Client: What surface does this minibinder cover on its target, large ribosomal subunit protein bL21 from Chloroflexus aggregans?
The target sequence is: MYAIIRDRGMQYRVEPGQVLTIDLLKAEPGSQIELGEVLLVGNGEQVKIGSPLVEGAVVRAEVLGEKKGEKIVVFRYRNKTRYRRRTGHRQRYTQIRISEIVA
The starting binder is: GEEEKEEEKYDLLQVLFMYFLEEDPELKKAYEEGDTSKVRKLLQKAVDKYSDIIKKQLKEYGMTKDELKKAFNNKKEVSNLIDYVKEAEKRQQQ

This is the structural model for those sequences.
């Protein structure tokens, strides 16, 4: 089982047990969170595609801690440049572990 | 508004591209090899293969099958989708 989620302008393909680095959240390590918007859930031969969200679907995760990184992703929806990387400054991220996909 | 509709259509392209990558091993292989011309060819086949599954979402987003195929045949658009997925993968490998 996998899901495609959207969190603060970025889409991720996720599955249970996976470690993911996302934009900083104000959450303590060990706490449980529900991830943003679920856009698609795939389970073997079955798929649920949202319009834009899959109704009743949630993705749960455990916060692992803070991580500093070098990469910033900037997406601009109003022009042809969909992706822009900004470097030279360390940014703060949150590491999480996907615990379950409820669909 | 109109900007929200364009953003929603682009979000659909991203979701569908990731879906096709997950479900179509030949497409995934071409993507991993960096063969963008083959990725565009295989995207055309994927739209046809999965057309019944995605038909409702295309209608709700106001996008025809032909419009989707045109977007997935556009060199600039597909290059941007590939870059987007590669960035997402970096966050998942760390």
């Amino acid at each position: 089982m996998y899901a495609i989620i959207r969190d603060r302008g970025m889409q991720y393909r996720v599955e249970p047990g996976q470690v993911l680095t996302i934009d900083l959240l104000k959450a303590e390590p060990g706490s449980q969170i529900e991830l943003g918007e679920v856009l698609l859930v795939g389970n073997g031969e079955q798929v649920k595609i949202g319009s834009p969200l899959v109704e009743g679907a949630v993705v749960r995760a455990e916060v692992l801690g803070e991580k500093k990184g070098e990469k910033i992703v900037v997406f601009r929806y109003r022009n042809k440049t969909r992706y822009r990387r900004r470097t030279g400054h360390r940014q703060r991220y949150t590491q999480i572990r996907i615990s379950e996909i409820v669909a | 508004g109109e900007e929200e509709k364009e953003e929603e259509k682009y979000d659909l392209l991203q979701v569908l591209f990731m879906y096709f990558l997950e479900e179509d091993p030949e497409l995934k292989k071409a993507y991993e090899e960096g063969d963008t011309s083959k990725v565009r060819k295989l995207l055309q086949k994927a739209v046809d293969k999965y057309s019944d599954i995605i038909k409702k979402q295309l209608k709700e987003y106001g996008m025809t099958k032909d419009e989707l195929k045109k977007a997935f045949n556009n060199k600039k658009e597909v290059s941007n989708l590939i870059d987007y997925v590669k960035e997402a993968e970096k966050r998942q490998q760390q």

Consultant: It covers mainly strands and adjoining loops. Binder helix 1 lies against target Y2, I4, Q11 and L40, helix 3 meets target I49 and S51, and helix 5 reaches target M10, Y12 and D23. None of these binders has been made or assayed, so all structures and binding effects are predictions.

Client: What about Q to W at position 57 with E to W at position 87?

Consultant: Binder Q57, in helix 3, hydrogen bonds to target S51 and the I49 backbone, while E87, in helix 5, touches target M10. Predicted affinity decreases. Both tryptophans find nonpolar contacts, but helix 1 loses its hydrogen bonds to target Q11, suggesting that the bulk shifts the binder.

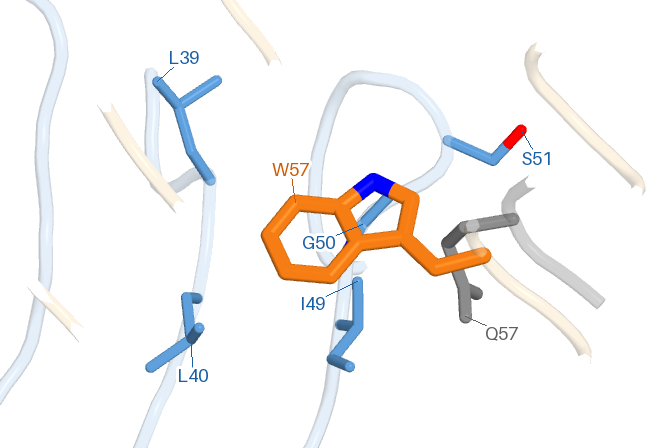
Q to W at position 57 near target L40, I49 and G50, with the old side chain gray, the new one orange and target residues blue. Each close-up shows one of several predicted models, with close polar atoms joined by dashes; a bond that most other predictions lack is treated as absent in the text.

Client: And Q to Y at position 57 with N to W at position 80?

Consultant: Q57 sits against target I49 and S51; N80, in helix 5, has no stable partner. The variant is inferior to the starting design by the score. W80 reaches target F75 and R82, but Y57 gives up the S51 bond, and binder V15 its bond to target Q11. Added aromatic surface apparently fails to compensate.

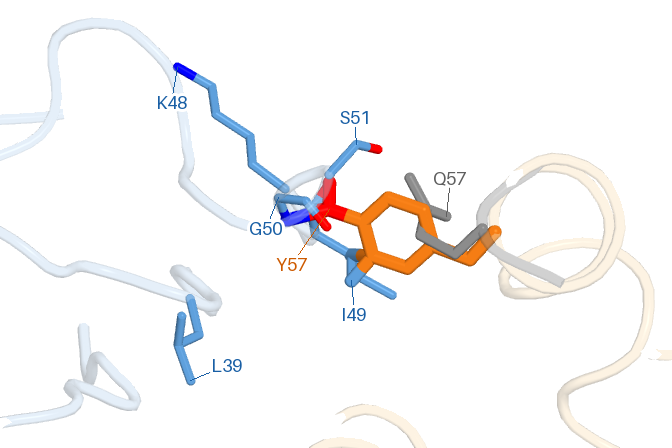
Q to Y at position 57 near target I49, G50 and S51.

Client: How does E to V at position 7 fare with Q to M at position 92?

Consultant: E7, in helix 1, makes no lasting contact. Q92, in the tail, touches target L20 and bonds to the R13 backbone. Predicted affinity is essentially unchanged. V7 stays uninvolved, and M92 rests on target Y12, R13 and L20, perhaps an even trade for the hydrogen bond.

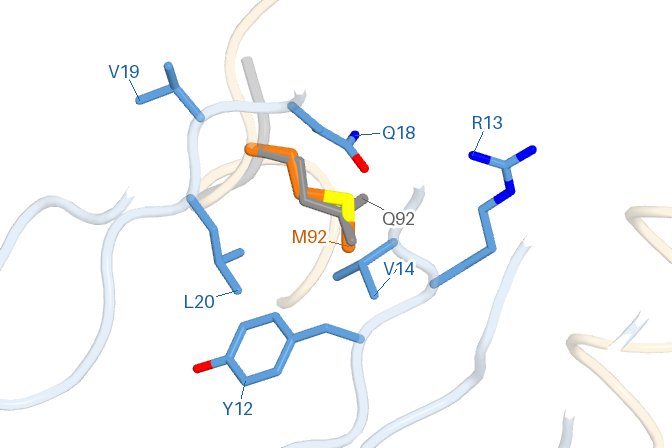
Q to M at position 92 near target Y12, R13 and L20.

Client: Take E to W at position 23 with R to A at position 91.

Consultant: E23, in helix 1, hydrogen bonds to target Y2. R91, in helix 5, bonds to target Y12 and T21 and forms a salt bridge with D23. This pair is computed to be strongly unfavorable. No reliable binding arrangement emerges. Removing polar anchors from separate helices is a plausible cause, though their shares cannot be separated.

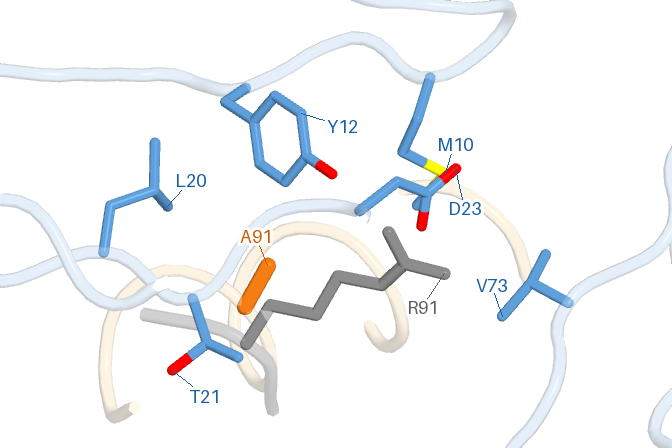
R to A at position 91, overlaid on the earlier pose, near target Y12, T21 and D23.

Client: What of E to D at position 22 alone?

Consultant: E22, in helix 1, leans on target Y2 and pairs with R13. Predicted affinity decreases. D22 keeps the salt bridge but, a methylene shorter, no longer reaches Y2, which may be the cost. Binder Q57 also loses its bond to target S51.

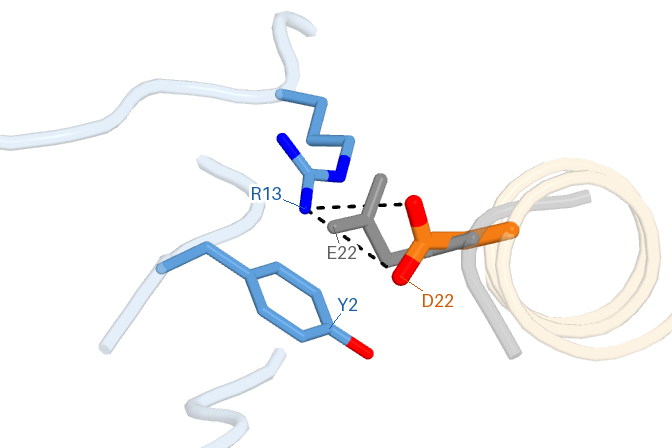
E to D at position 22 near target Y2 and R13.

Client: And Q to L at position 14?

Consultant: Q14, in helix 1, hydrogen bonds to target Q11. The mutant is superior by the score and becomes the current lead. L14 packs against Q11 instead, and binder R91 gains contact with target M10 and I72. Covering the glutamine's hydrocarbon portion may be worth more than an exposed hydrogen bond that competes with water.

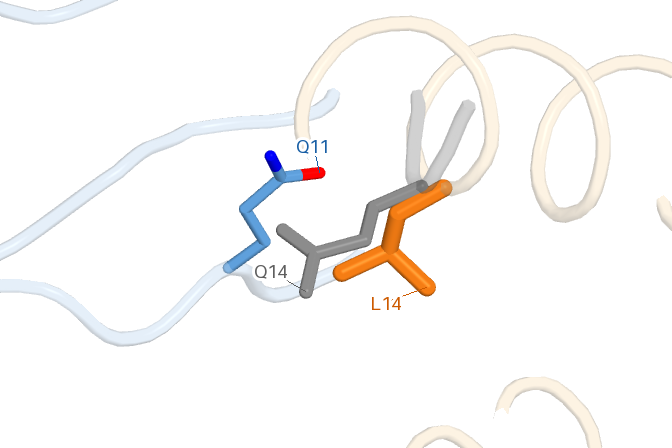
Q to L at position 14 beside target Q11.

Client: What about Y to E at position 10 with Q to T at position 57?

Consultant: In the current lead, Y10 of helix 1 touches target Y77, and Q57 still bonds to target I49 and S51. The variant is level by the score, so the lead stands. E10 adds a salt bridge with target R78, while T57 retains only packing on I49. Gain and loss may cancel.

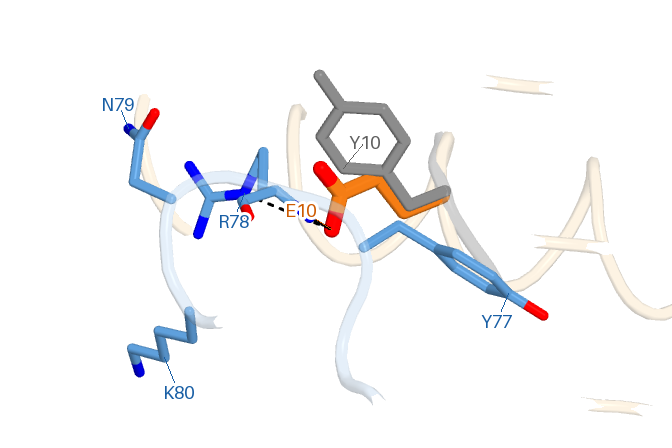
Y to E at position 10 near target Y77 and R78.

Client: Suppose we take E to R at position 7 with Y to Q at position 84?

Consultant: E7 has no regular partner. Y84, in helix 5, lies on target M10 and F75 and bonds to the Q11 backbone. Predicted affinity increases, and both mutations join the current lead. R7 stays free and Q84 only grazes the target, but binder M18 now reaches target Y12 and R13, and V15 regains its backbone bond to target Q11. Helix 1 may seat better, though neither mutation is isolated.

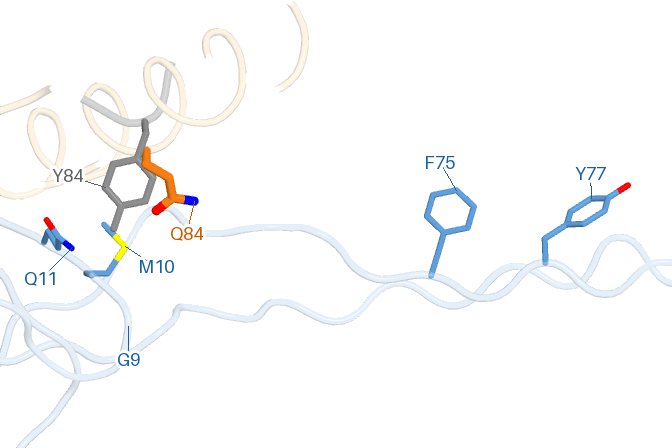
Y to Q at position 84 near target G9, M10 and Q11.

Client: How about Y to V at position 19 with I to M at position 54?

Consultant: Y19, in helix 1, covers target L40 and V47; I54, in helix 3, brushes target I49. Predicted affinity decreases sharply. Both replacements keep the same partners, and Q57 loses its bond to target S51, which hardly explains so large a drop. Valine may cover the hydrophobic patch too thinly, but methionine could also contribute.

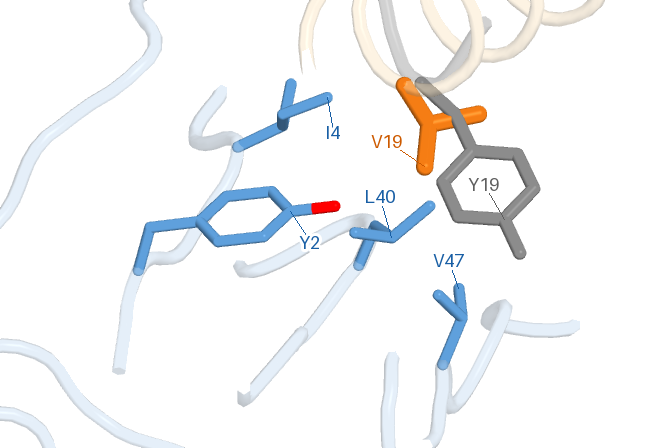
Y to V at position 19 near target L40 and V47.

Client: What does Q to A at position 92 do?

Consultant: Q92 still contacts target L20 and the R13 backbone. The mutation is computed to be neutral and is not kept. A92 merely skims target Q18, V19 and L20, while binder A88 meets target Y12. The glutamine's hydrogen bond seems dispensable.

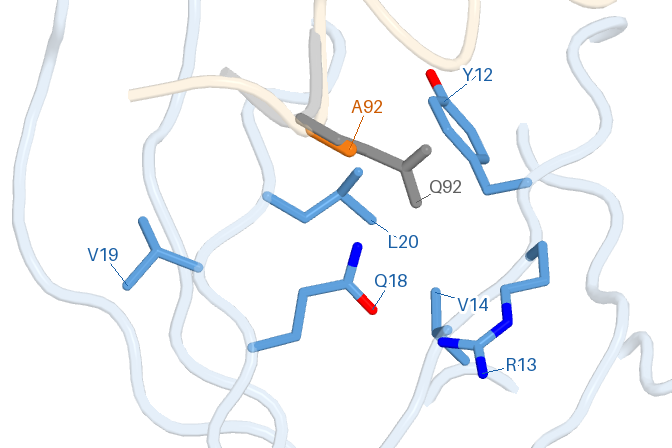
Q to A at position 92 near target R13, Q18 and L20.

Client: And L to M at position 16 with R to M at position 91?

Consultant: L16, in helix 1, is only just in reach of target I49; R91 engages target M10, Y12, T21 and D23. The combination is computed to be unfavorable. M16 settles on I49, and M91 keeps the backbone bond to T21 but loses the Y12 bond and D23 salt bridge. Binder D11 and V15 also lose their bonds to target Q11. Hydrocarbon probably cannot replace arginine's charged tip.

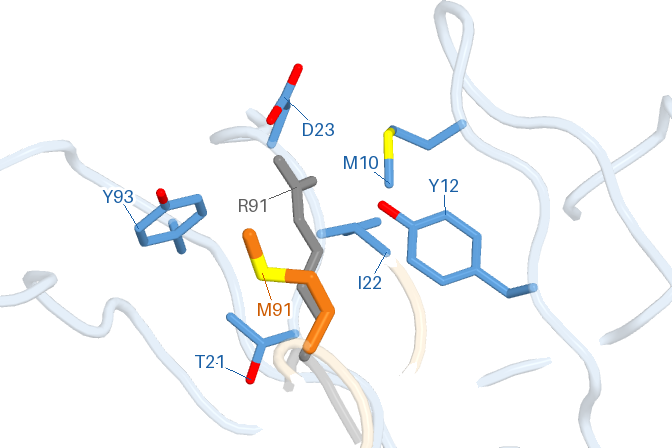
R to M at position 91 near target Y12, T21 and D23.

Client: What about L to M at position 14 with Q to A at position 92?

Consultant: L14 rests on target Q11, and Q92 on target L20 and R13. Predicted affinity holds about steady, leaving the lead in place. M14 also packs on Q11 and A92 makes little contact, while binder D11 and V15 lose their bonds to target Q11. Either nonpolar side chain appears to serve at position 14.

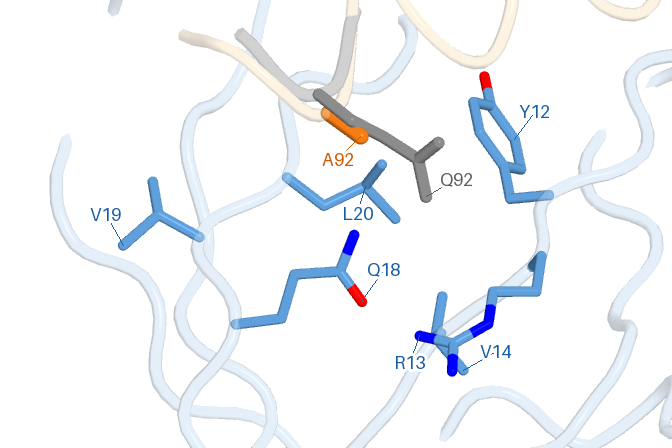
Q to A at position 92 beside target Q18, V19 and L20.

Client: And V to T at position 15, also with Q to A at position 92?

Consultant: V15, in helix 1, touches target I4, L39 and L40 and has a backbone bond to Q11; Q92 is as before. This variant is superior by the score, and both mutations enter the current lead. T15 keeps I4, L40 and the backbone bond, and adds a hydrogen bond to Q11. Since A92 alone is neutral, threonine likely earns the credit: it has valine's shape plus a hydroxyl, suiting a border between nonpolar and polar surface.

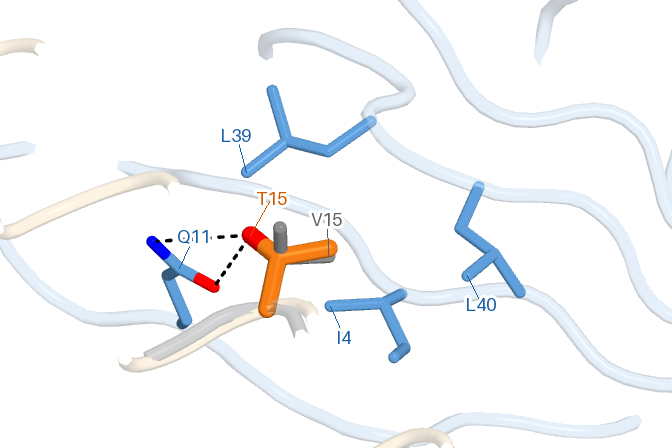
V to T at position 15 near target I4, Q11 and L40.

Client: What of Q to G at position 94?

Consultant: This terminal residue scarcely meets target Q18. Predicted affinity shows no real change, and the lead stays. G94 is just as marginal beside target V19, so the tip probably contributes little.

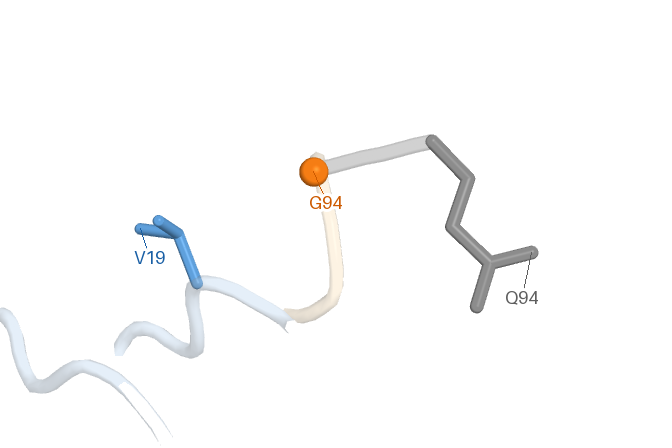
Q to G at position 94 near target V19, with the old binder overlaid on the new pose.

Client: And L to Q at position 16?

Consultant: L16 has no consistent target contact in the current lead. The mutant is inferior by the score. Q16 has none either, but binder Q57 and E60 lose their hydrogen bonds to the target I49 and S51 region, with Q57 turning to G50. Leucine may help position helix 3 from within the binder.

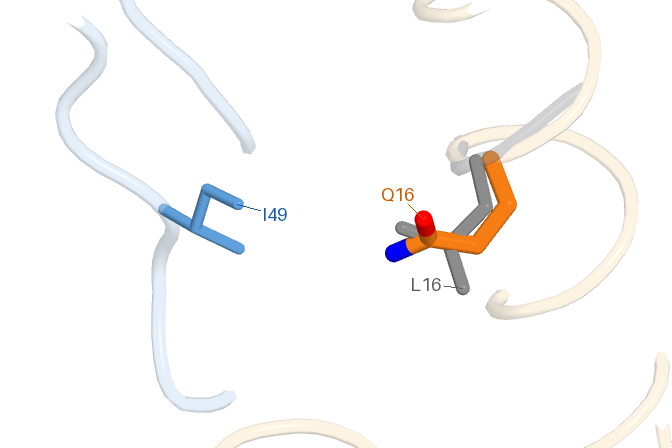
L to Q at position 16 near target I49.

Client: How does D to Q at position 11 fare with A to I at position 92?

Consultant: Binder D11, in helix 1, has a salt bridge with target R6 and a backbone bond to target Q11; A92 hardly touches anything. The pair is computed to be neutral and is not adopted. The new glutamine trades the salt bridge for another bond to target Q11, and I92 lies on target Q18 and L20, possibly balancing the loss.

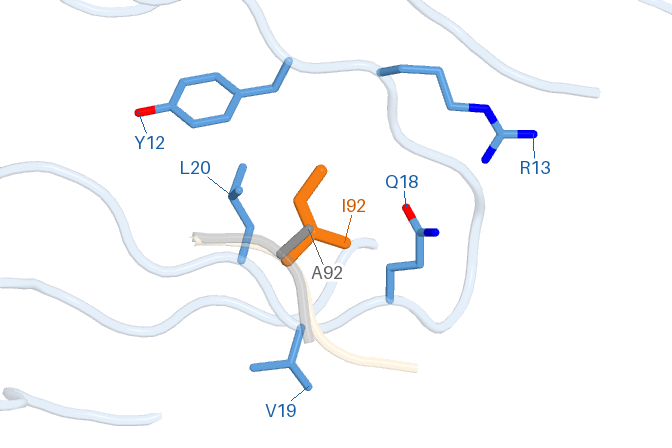
A to I at position 92 near target Q18 and L20.

Client: What about Q to P at position 57 with Y to V at position 61?

Consultant: Q57 bonds to target I49 and S51, and Y61, also in helix 3, leans on S51. By the score it is a tie, so the lead remains. P57 only packs on I49, V61 loses contact, and binder E60 now packs on target S51. These peripheral hydrogen bonds therefore look expendable.

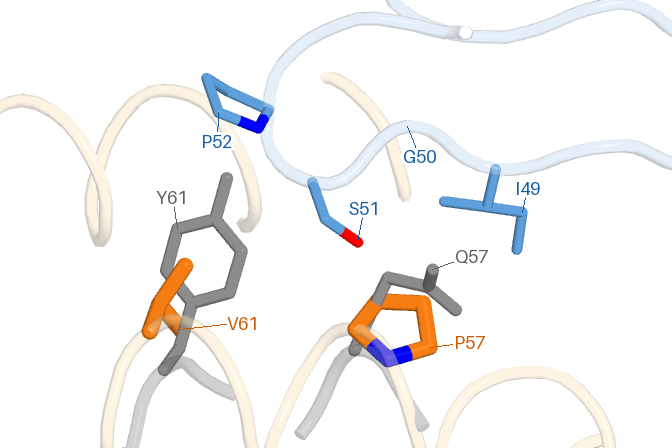
Q to P at position 57 and Y to V at position 61 near target I49 and S51.

Client: And E to V at position 22?

Consultant: E22 still engages target Y2 and R13. Predicted affinity stays much the same, and glutamate is retained. V22 forfeits the salt bridge but packs on both residues. Aspartate, in the starting design, does worse with the charge kept and Y2 lost, so packing seems to matter more here.

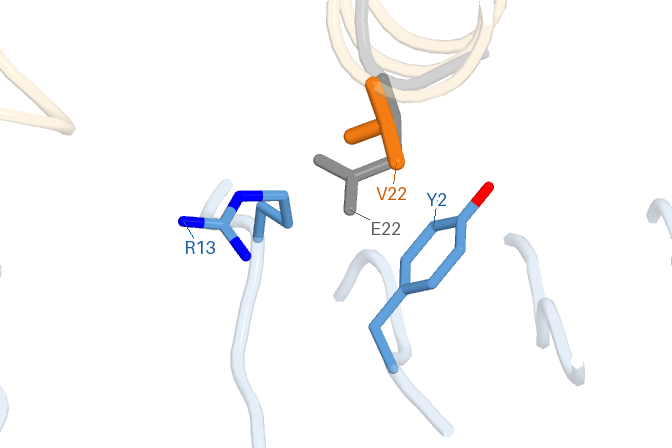
E to V at position 22 beside target Y2 and R13.

Client: Which design comes out best overall?

Consultant: The one carrying R7, L14, T15, Q84 and A92. It is far superior to the start by the score, with a confidently predicted interface.
Its sequence is: GEEEKEREKYDLLLTLFMYFLEEDPELKKAYEEGDTSKVRKLLQKAVDKYSDIIKKQLKEYGMTKDELKKAFNNKKEVSNLIDQVKEAEKRAQQ

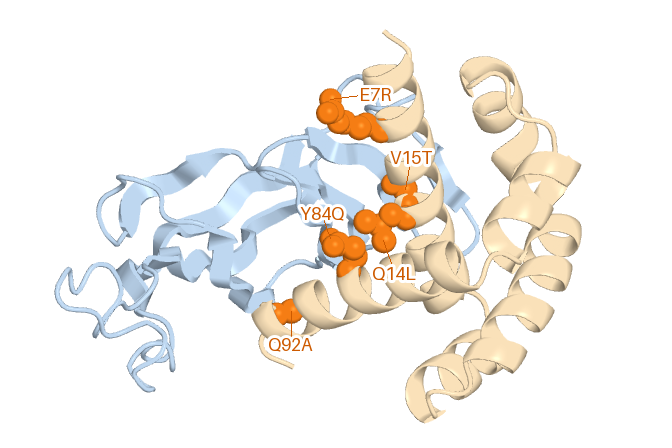
The final complex, with the target pale blue, the binder pale orange and side chains differing from the start as orange spheres.

Client: So what does this target want from a binder?

Consultant: The predictions favor helix 1 seated closely around target Q11, with leucine or methionine at binder position 14, threonine at 15, and M18 spanning target I4, Y12 and R13. Position 22 should reach target Y2, charged or not, and L16 appears to lend indirect support.

On evidence from paired mutations, they also favor keeping Y19 over target L40 and V47, E23 beside target Y2, and R91 against target Y12 and D23, and taking Q84 together with R7. Positions 92 and 94 are tolerant, and smaller residues seem acceptable at 57 and 61. They disfavor aspartate at 22, glutamine at 16, and the variants with bulky aromatics at 57 and in helix 5. Extra contacts alone do not ensure higher predicted affinity.